The target was the flagellar FliJ protein from Yoonia.

Target sequence: MQEDRIKALVEISALRFQADQARLAQLHAKERDLRKNLQDLVQQRNARVASVIKADDPATIAGADVQWHAWVDQRRKAINTELAQILAQKSDCLARVKRSFGQDQAAQQLLKKVQLTQRRPRYES

Starting binder sequence: SYEELIRAARRAVDEAKEVKKGGDDEESREKVRELLDEIITYLLKIAIISDDFDDEADELLREAARL

All structures and outcomes described here were predicted by a structural model, and although plausible, none has been checked by experiment.

## Design 1: Position 52

Leucine in place of Asp52, in a loop of the binder, made a poorer predicted binder than the starting design. The aspartate had formed a salt bridge with the target's Arg5. Leucine rested against the target's Gln2 instead, and the binder's Phe53 gained a backbone hydrogen bond to that glutamine. These contacts apparently did not make up for the lost charge pair.

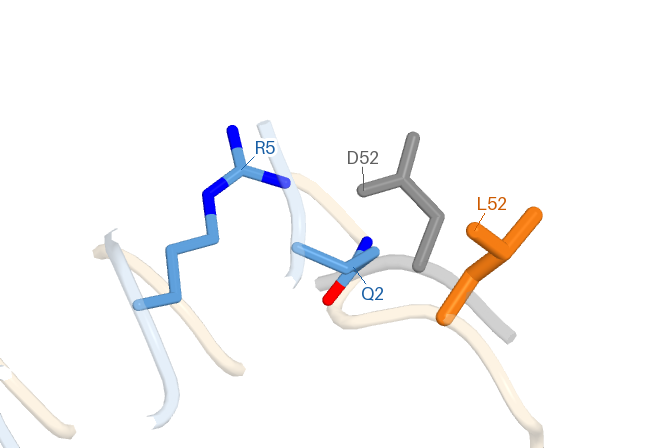
Leucine (orange) in place of the binder's Asp52 (gray), with the target's Gln2 and Arg5 in blue. In every panel, a dashed line is a polar contact in that particular model; only those that persist from model to model count as bonds in the text.

## Design 2: Positions 40, 61 and 65

With histidine in place of Ile40, tyrosine in place of Leu61 and aspartate in place of Ala65, the design was a far poorer predicted binder. On the binder's second helix, Ile40 had packed against the target's Ile12, Arg16 and Gln103. On its third, Leu61 had covered the target's Arg5, Ala8 and Leu9, and Ala65 had met Ile12. The variant could not be placed reliably. More polar side chains may have suited this greasy surface badly, though no single change could be blamed.

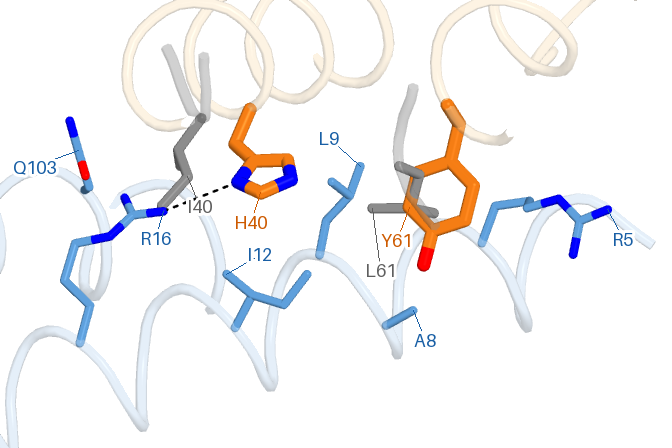
Tyrosine in place of Leu61 and histidine in place of Ile40, with the target's Arg5, Ala8, Leu9, Ile12, Arg16 and Gln103.

## Design 3: Position 47

Serine in place of Ala47, on the second helix, gave a much poorer predicted binder. Alanine had only grazed the target's Gln2, Ile6 and Leu110, and the new complex was too uncertain to interpret. A hydroxyl may be costly near nonpolar residues, but such light contacts did not explain so large a drop.

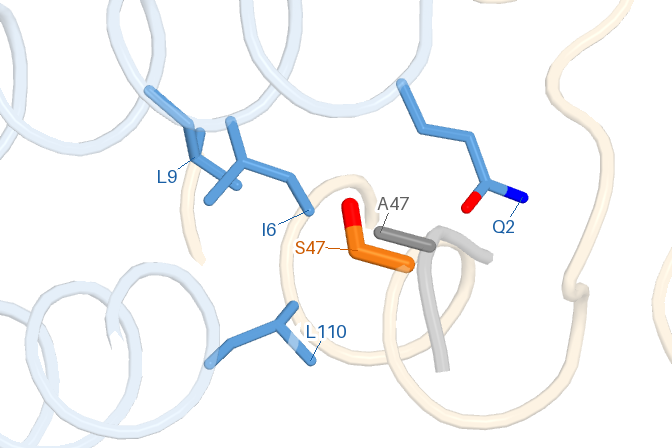
Serine in place of Ala47, with the target's Gln2, Ile6, Leu9 and Leu110.

## Design 4: Position 36

A far poorer predicted binder came from glutamine in place of Leu36. This second-helix leucine had lain against the target's Arg16, whose long side chain offers a nonpolar stem as well as a charged tip. Glutamine's amide was probably a worse partner, although the variant's position on the target remained unclear.

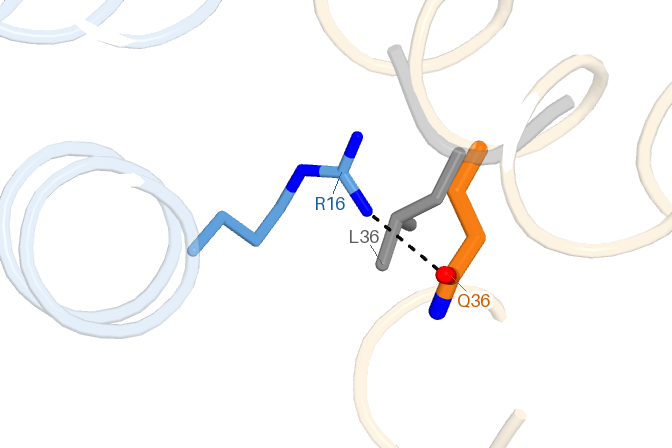
Glutamine in place of Leu36, with the target's Arg16.

## Design 5: Position 43

Alanine in place of Leu43 produced a much poorer predicted binder. Leucine had reached from the second helix to the target's Leu9. No dependable arrangement emerged with alanine, whose single methyl group was probably too short to fill that space.

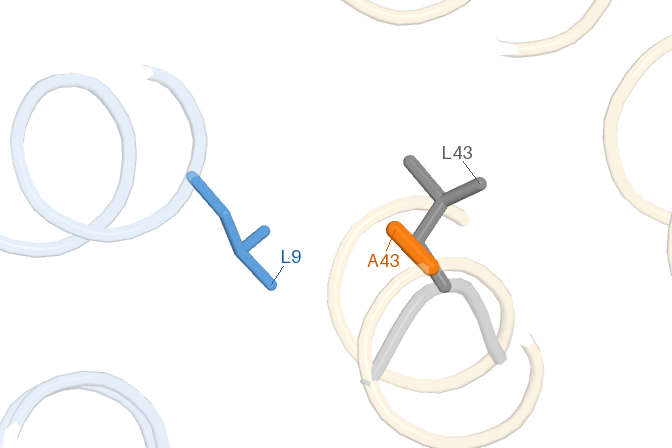
Alanine in place of Leu43, with the target's Leu9.

## Design 6: Position 37

The design with valine in place of Asp37 was a far poorer predicted binder. From the second helix, aspartate had made a salt bridge with the target's Arg16 and a backbone hydrogen bond with its Gln103. Valine cannot pair with a charge, which may be why the model found no convincing fit.

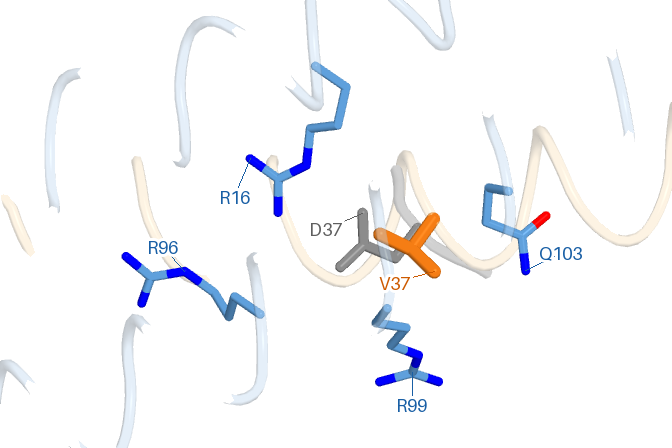
Valine in place of Asp37, with the target's Arg16, Arg96, Arg99 and Gln103.

## Design 7: Position 53

Proline in place of Phe53 left predicted binding about the same, and the change was not kept. The loop phenylalanine had leaned on the target's Arg5, which proline scarcely reached. The ring's packing therefore seemed to contribute little.

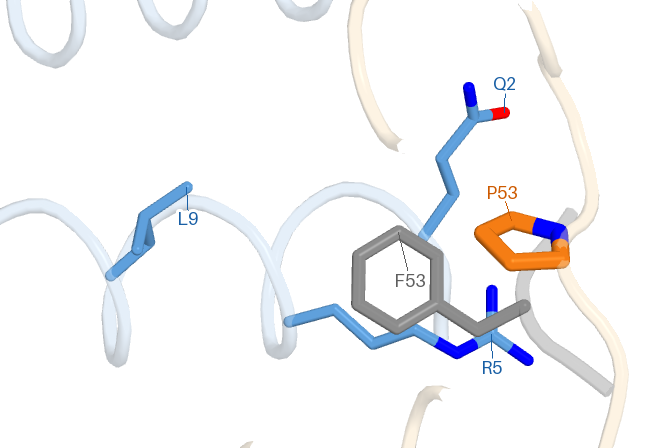
Proline in place of Phe53, with the target's Gln2, Arg5 and Leu9.

## Design 8: Position 58

Putting asparagine in place of Asp58 made a much poorer predicted binder. This third-helix aspartate had both packed against the target's Arg5 and formed a salt bridge with it. The variant's contacts were uncertain, but asparagine has nearly the same shape without the charge, suggesting that the charge mattered.

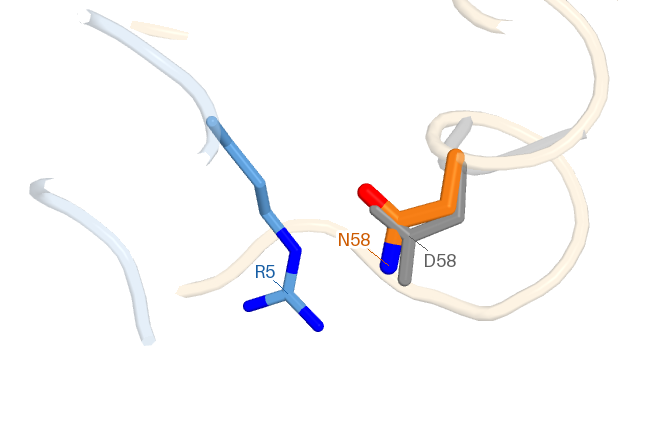
Asparagine in place of Asp58, laid onto the earlier design's pose, with the target's Arg5.

## Design 9: Positions 40, 47 and 65

Threonine in place of Ile40, proline in place of Ala47 and methionine in place of Ala65 together gave a far poorer predicted binder, with no trustworthy placement. Threonine offers less nonpolar surface for the target's Ile12, Arg16 and Gln103, proline could have distorted the second helix, and methionine added bulk where alanine had met Ile12. Their effects could not be separated.

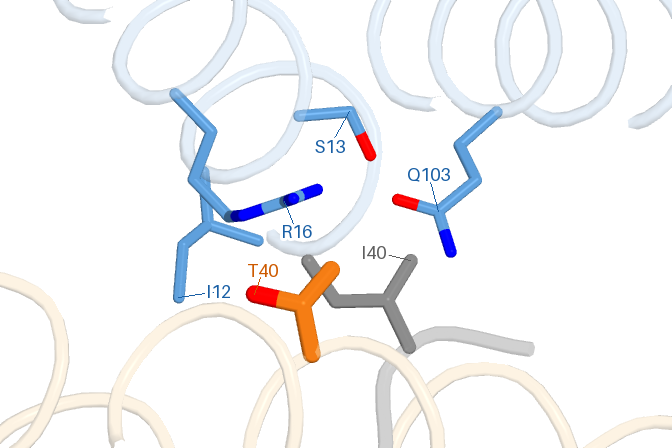
Threonine in place of Ile40, with the target's Ile12, Ser13, Arg16 and Gln103.

## Design 10: Positions 47, 48 and 61

This design had phenylalanine in place of Ala47, valine in place of Ile48 and alanine in place of Leu61, and was a much poorer predicted binder. Its own contacts were unresolved. The smaller residues may have weakened the packing that Ile48 had made on the target's Leu110 and Leu61 on its Arg5, Ala8 and Leu9, or the new ring may have crowded the interface.

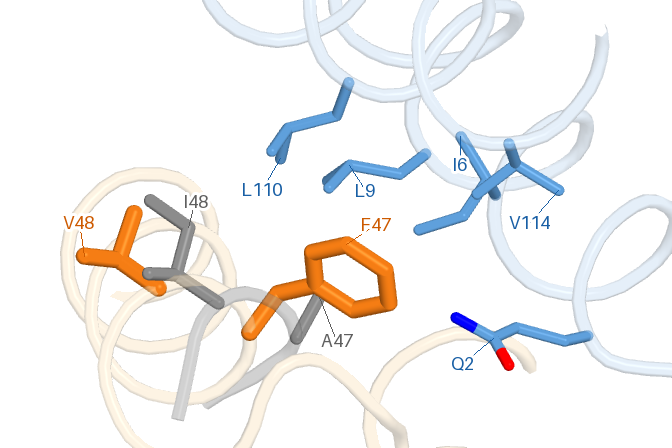
Phenylalanine in place of Ala47 and valine in place of Ile48, with the target's Gln2, Ile6, Leu9, Leu110 and Val114.

## Design 11: Position 43

With isoleucine in place of Leu43, the design was about as good a predicted binder as the running best. Isoleucine still packed against the target's Leu9, though the binder's Leu61 lost its contact with the target's Ala8. Taken with the alanine result, this suggested that nonpolar bulk mattered more than exact branching. Leucine was retained.

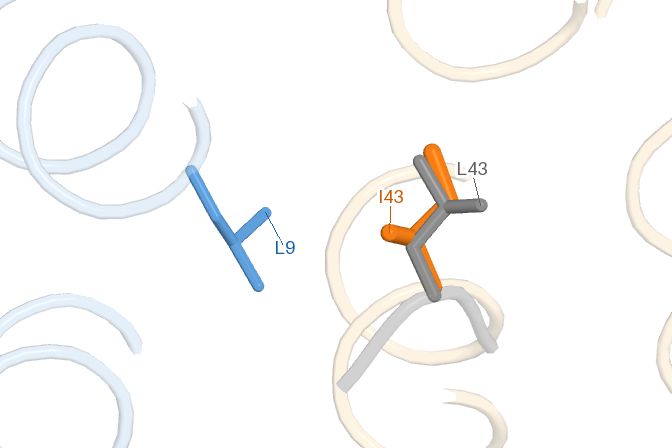
Isoleucine in place of Leu43, with the target's Leu9.

## Design 12: Positions 40, 51 and 53

Tyrosine in place of Ile40, asparagine in place of Asp51 and tyrosine in place of Phe53 yielded a far poorer predicted binder that could not be positioned with confidence. In the binder's loop, Asp51 had only brushed the target's Gln2, and Phe53 had already tolerated proline. A large ring beside the target's Ile12, Arg16 and Gln103 was thus a plausible cause, but it was not tested alone.

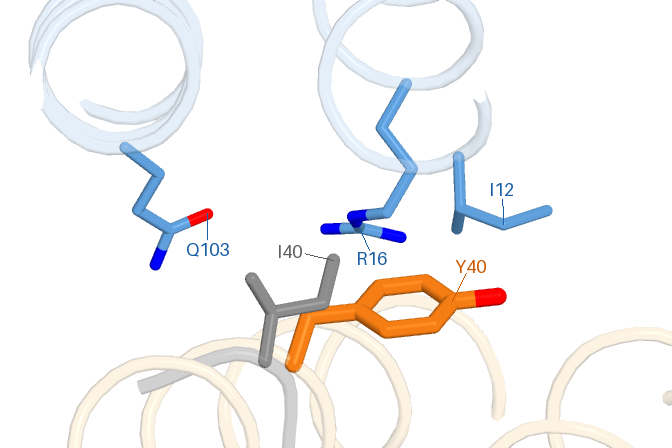
Tyrosine in place of Ile40, with the target's Ile12, Arg16 and Gln103.

## Design 13: Positions 26, 33 and 61

Combining leucine in place of Glu26, histidine in place of Arg33 and lysine in place of Leu61 made a much poorer predicted binder. On the second helix, Glu26 had hardly reached the target's Arg23, while Arg33 had made a backbone hydrogen bond to its Arg16. No clear complex emerged. Lysine may have been unwelcome beside the target's positive Arg5 and nonpolar Leu9, though any of the changes could have contributed.

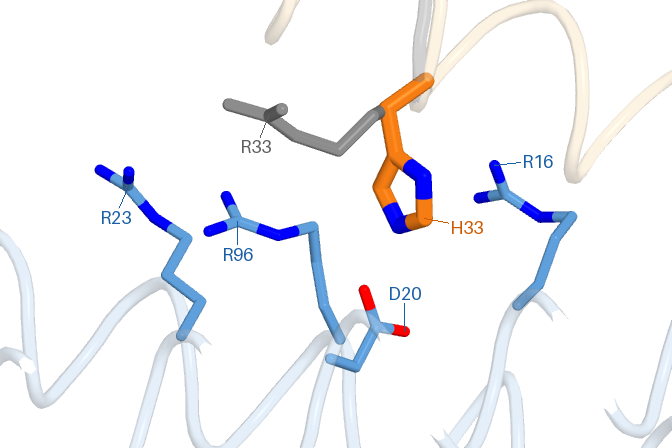
Histidine in place of Arg33, laid onto the earlier design's pose, with the target's Arg16, Asp20, Arg23 and Arg96.

## Design 14: Positions 30, 33 and 47

Arginine in place of Glu30, glutamine in place of Arg33 and leucine in place of Ala47 gave a far poorer predicted binder, leaving the starting design as the running best. The binder's Glu30, on the second helix, had formed a salt bridge with the target's Arg96. Reversing that charge could have caused repulsion, and leucine may have been too bulky, but without a reliable structure the cause stayed open.

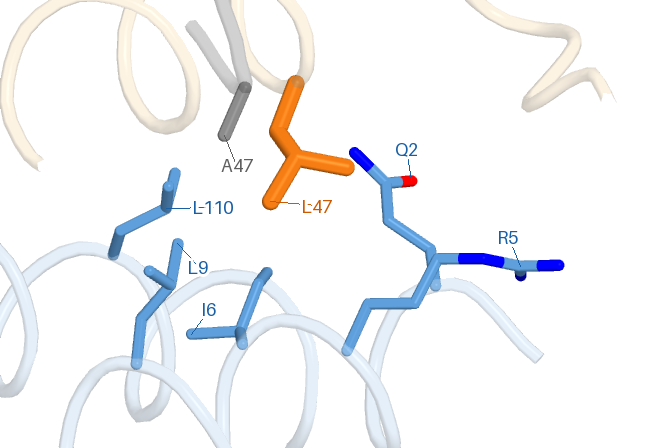
Leucine in place of Ala47, with the target's Gln2, Arg5, Ile6, Leu9 and Leu110.

## Design 15: Position 33

Alanine in place of Arg33 made a better predicted binder, which became the running best. Arginine had made a backbone hydrogen bond to the target's Arg16 but sat close to its like-charged Arg96. Alanine only skimmed both.

Elsewhere, the binder's Leu36 gained packing on the target's Ile12, and Ile40 on the target's Ser13. The binder's Glu30 lost its salt bridge, and its Asp37 came near the target's similarly negative Asp20. Less repulsion from Arg96 and the added packing may have outweighed those costs. Histidine and glutamine had also removed the arginine, but their companion changes could have masked any benefit.

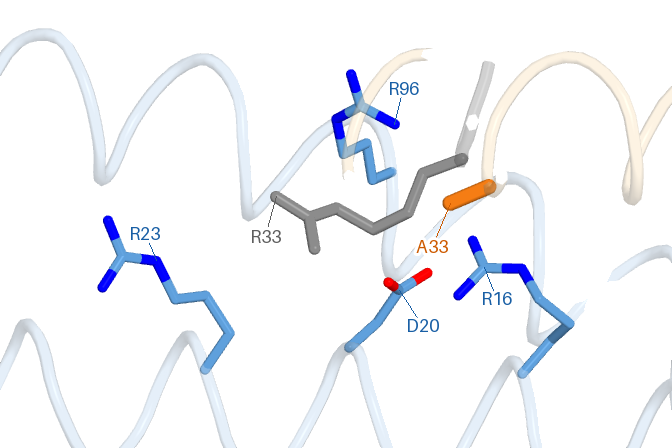
Alanine in place of Arg33, with the target's Arg16, Asp20, Arg23 and Arg96.

## Design 16: Positions 38, 48 and 65

Added to the Ala33 design, aspartate in place of Glu38, arginine in place of Ile48 and lysine in place of Ala65 gave a better predicted binder. All three were carried forward.

On the second helix, Glu38 had made no lasting contact, whereas Asp38 formed a salt bridge with the target's Arg99. Arg48 kept isoleucine's packing on the target's Leu110. Lys65 lay against the target's Ala8 and Ile12, probably through its carbon chain, where alanine had by then only grazed Ile12. The binder's Phe53 also gained packing on the target's Gln2. No change could be credited individually.

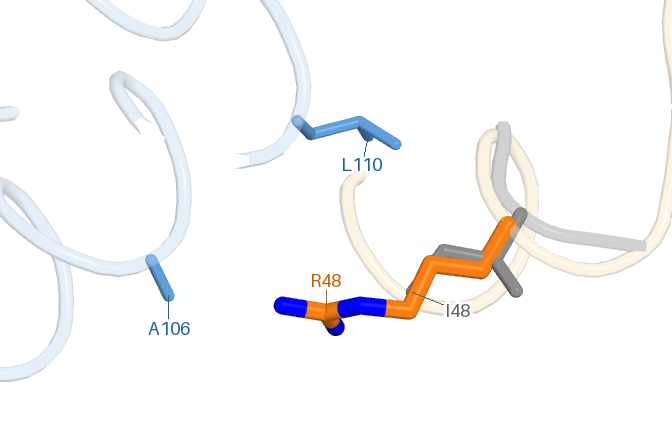
Arginine in place of Ile48, with the target's Ala106 and Leu110.

## Design 17: Position 36

Phenylalanine in place of Leu36 made a far poorer predicted binder than the running best and was not kept. Like leucine, it packed against the target's Ile12 and Arg16, but the binder's Leu44 lost contact with the target's Leu9. The larger ring may have shifted the helix, although the contacts hardly explained the size of the drop.

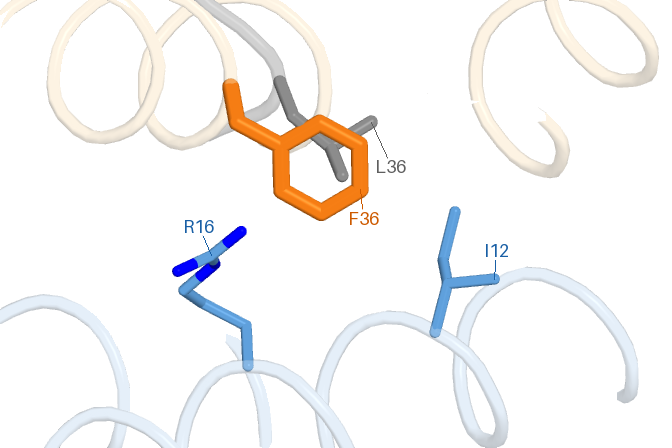
Phenylalanine in place of Leu36, with the target's Ile12 and Arg16.

## What the predictions favored

Design 16 was the best overall and a far better predicted binder than the start. It carried alanine in place of Arg33, aspartate in place of Glu38, arginine in place of Ile48 and lysine in place of Ala65, and its interface was modelled with confidence.

Final binder sequence: SYEELIRAARRAVDEAKEVKKGGDDEESREKVAELLDDIITYLLKIARISDDFDDEADELLREAKRL

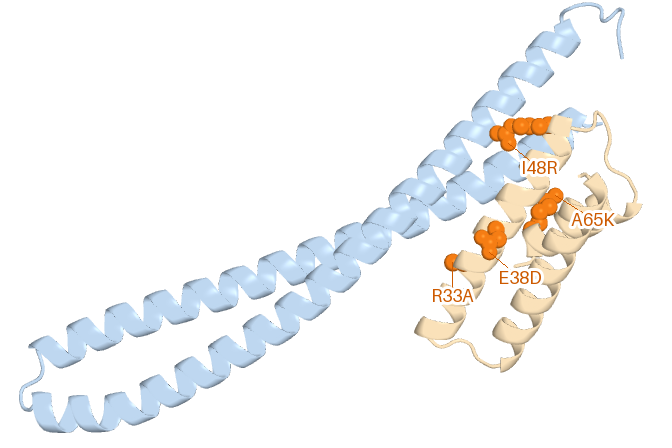
The final complex, with the target in pale blue, the binder in pale orange and the changed side chains as orange spheres.

The predictions favored medium-sized aliphatic side chains at binder positions 36, 40, 43, 44 and 61, covering the target's helical surface around Leu9, Ile12 and Ala107. Position 43 accepted isoleucine but not alanine, and position 36 preferred leucine to both glutamine and phenylalanine. The evidence at 40 and 61 came from combined changes, and at 44 from contacts alone.

Around that core, they favored acidic binder residues facing the target's arginines: Asp37 with Arg16, Asp52 and Asp58 with Arg5, and possibly Asp38 with Arg99. The binder's Thr41 supplied a hydrogen bond to the target's Gln103. Alanine suited binder positions 33 and 47, long charged side chains were accommodated at 48 and 65, and 53 did not need an aromatic ring. The predictions argued against neutralizing the aspartates at 37, 52 or 58, adding polarity at 36 or 47, markedly resizing the core residues, or placing a positive charge beside the target's Arg96.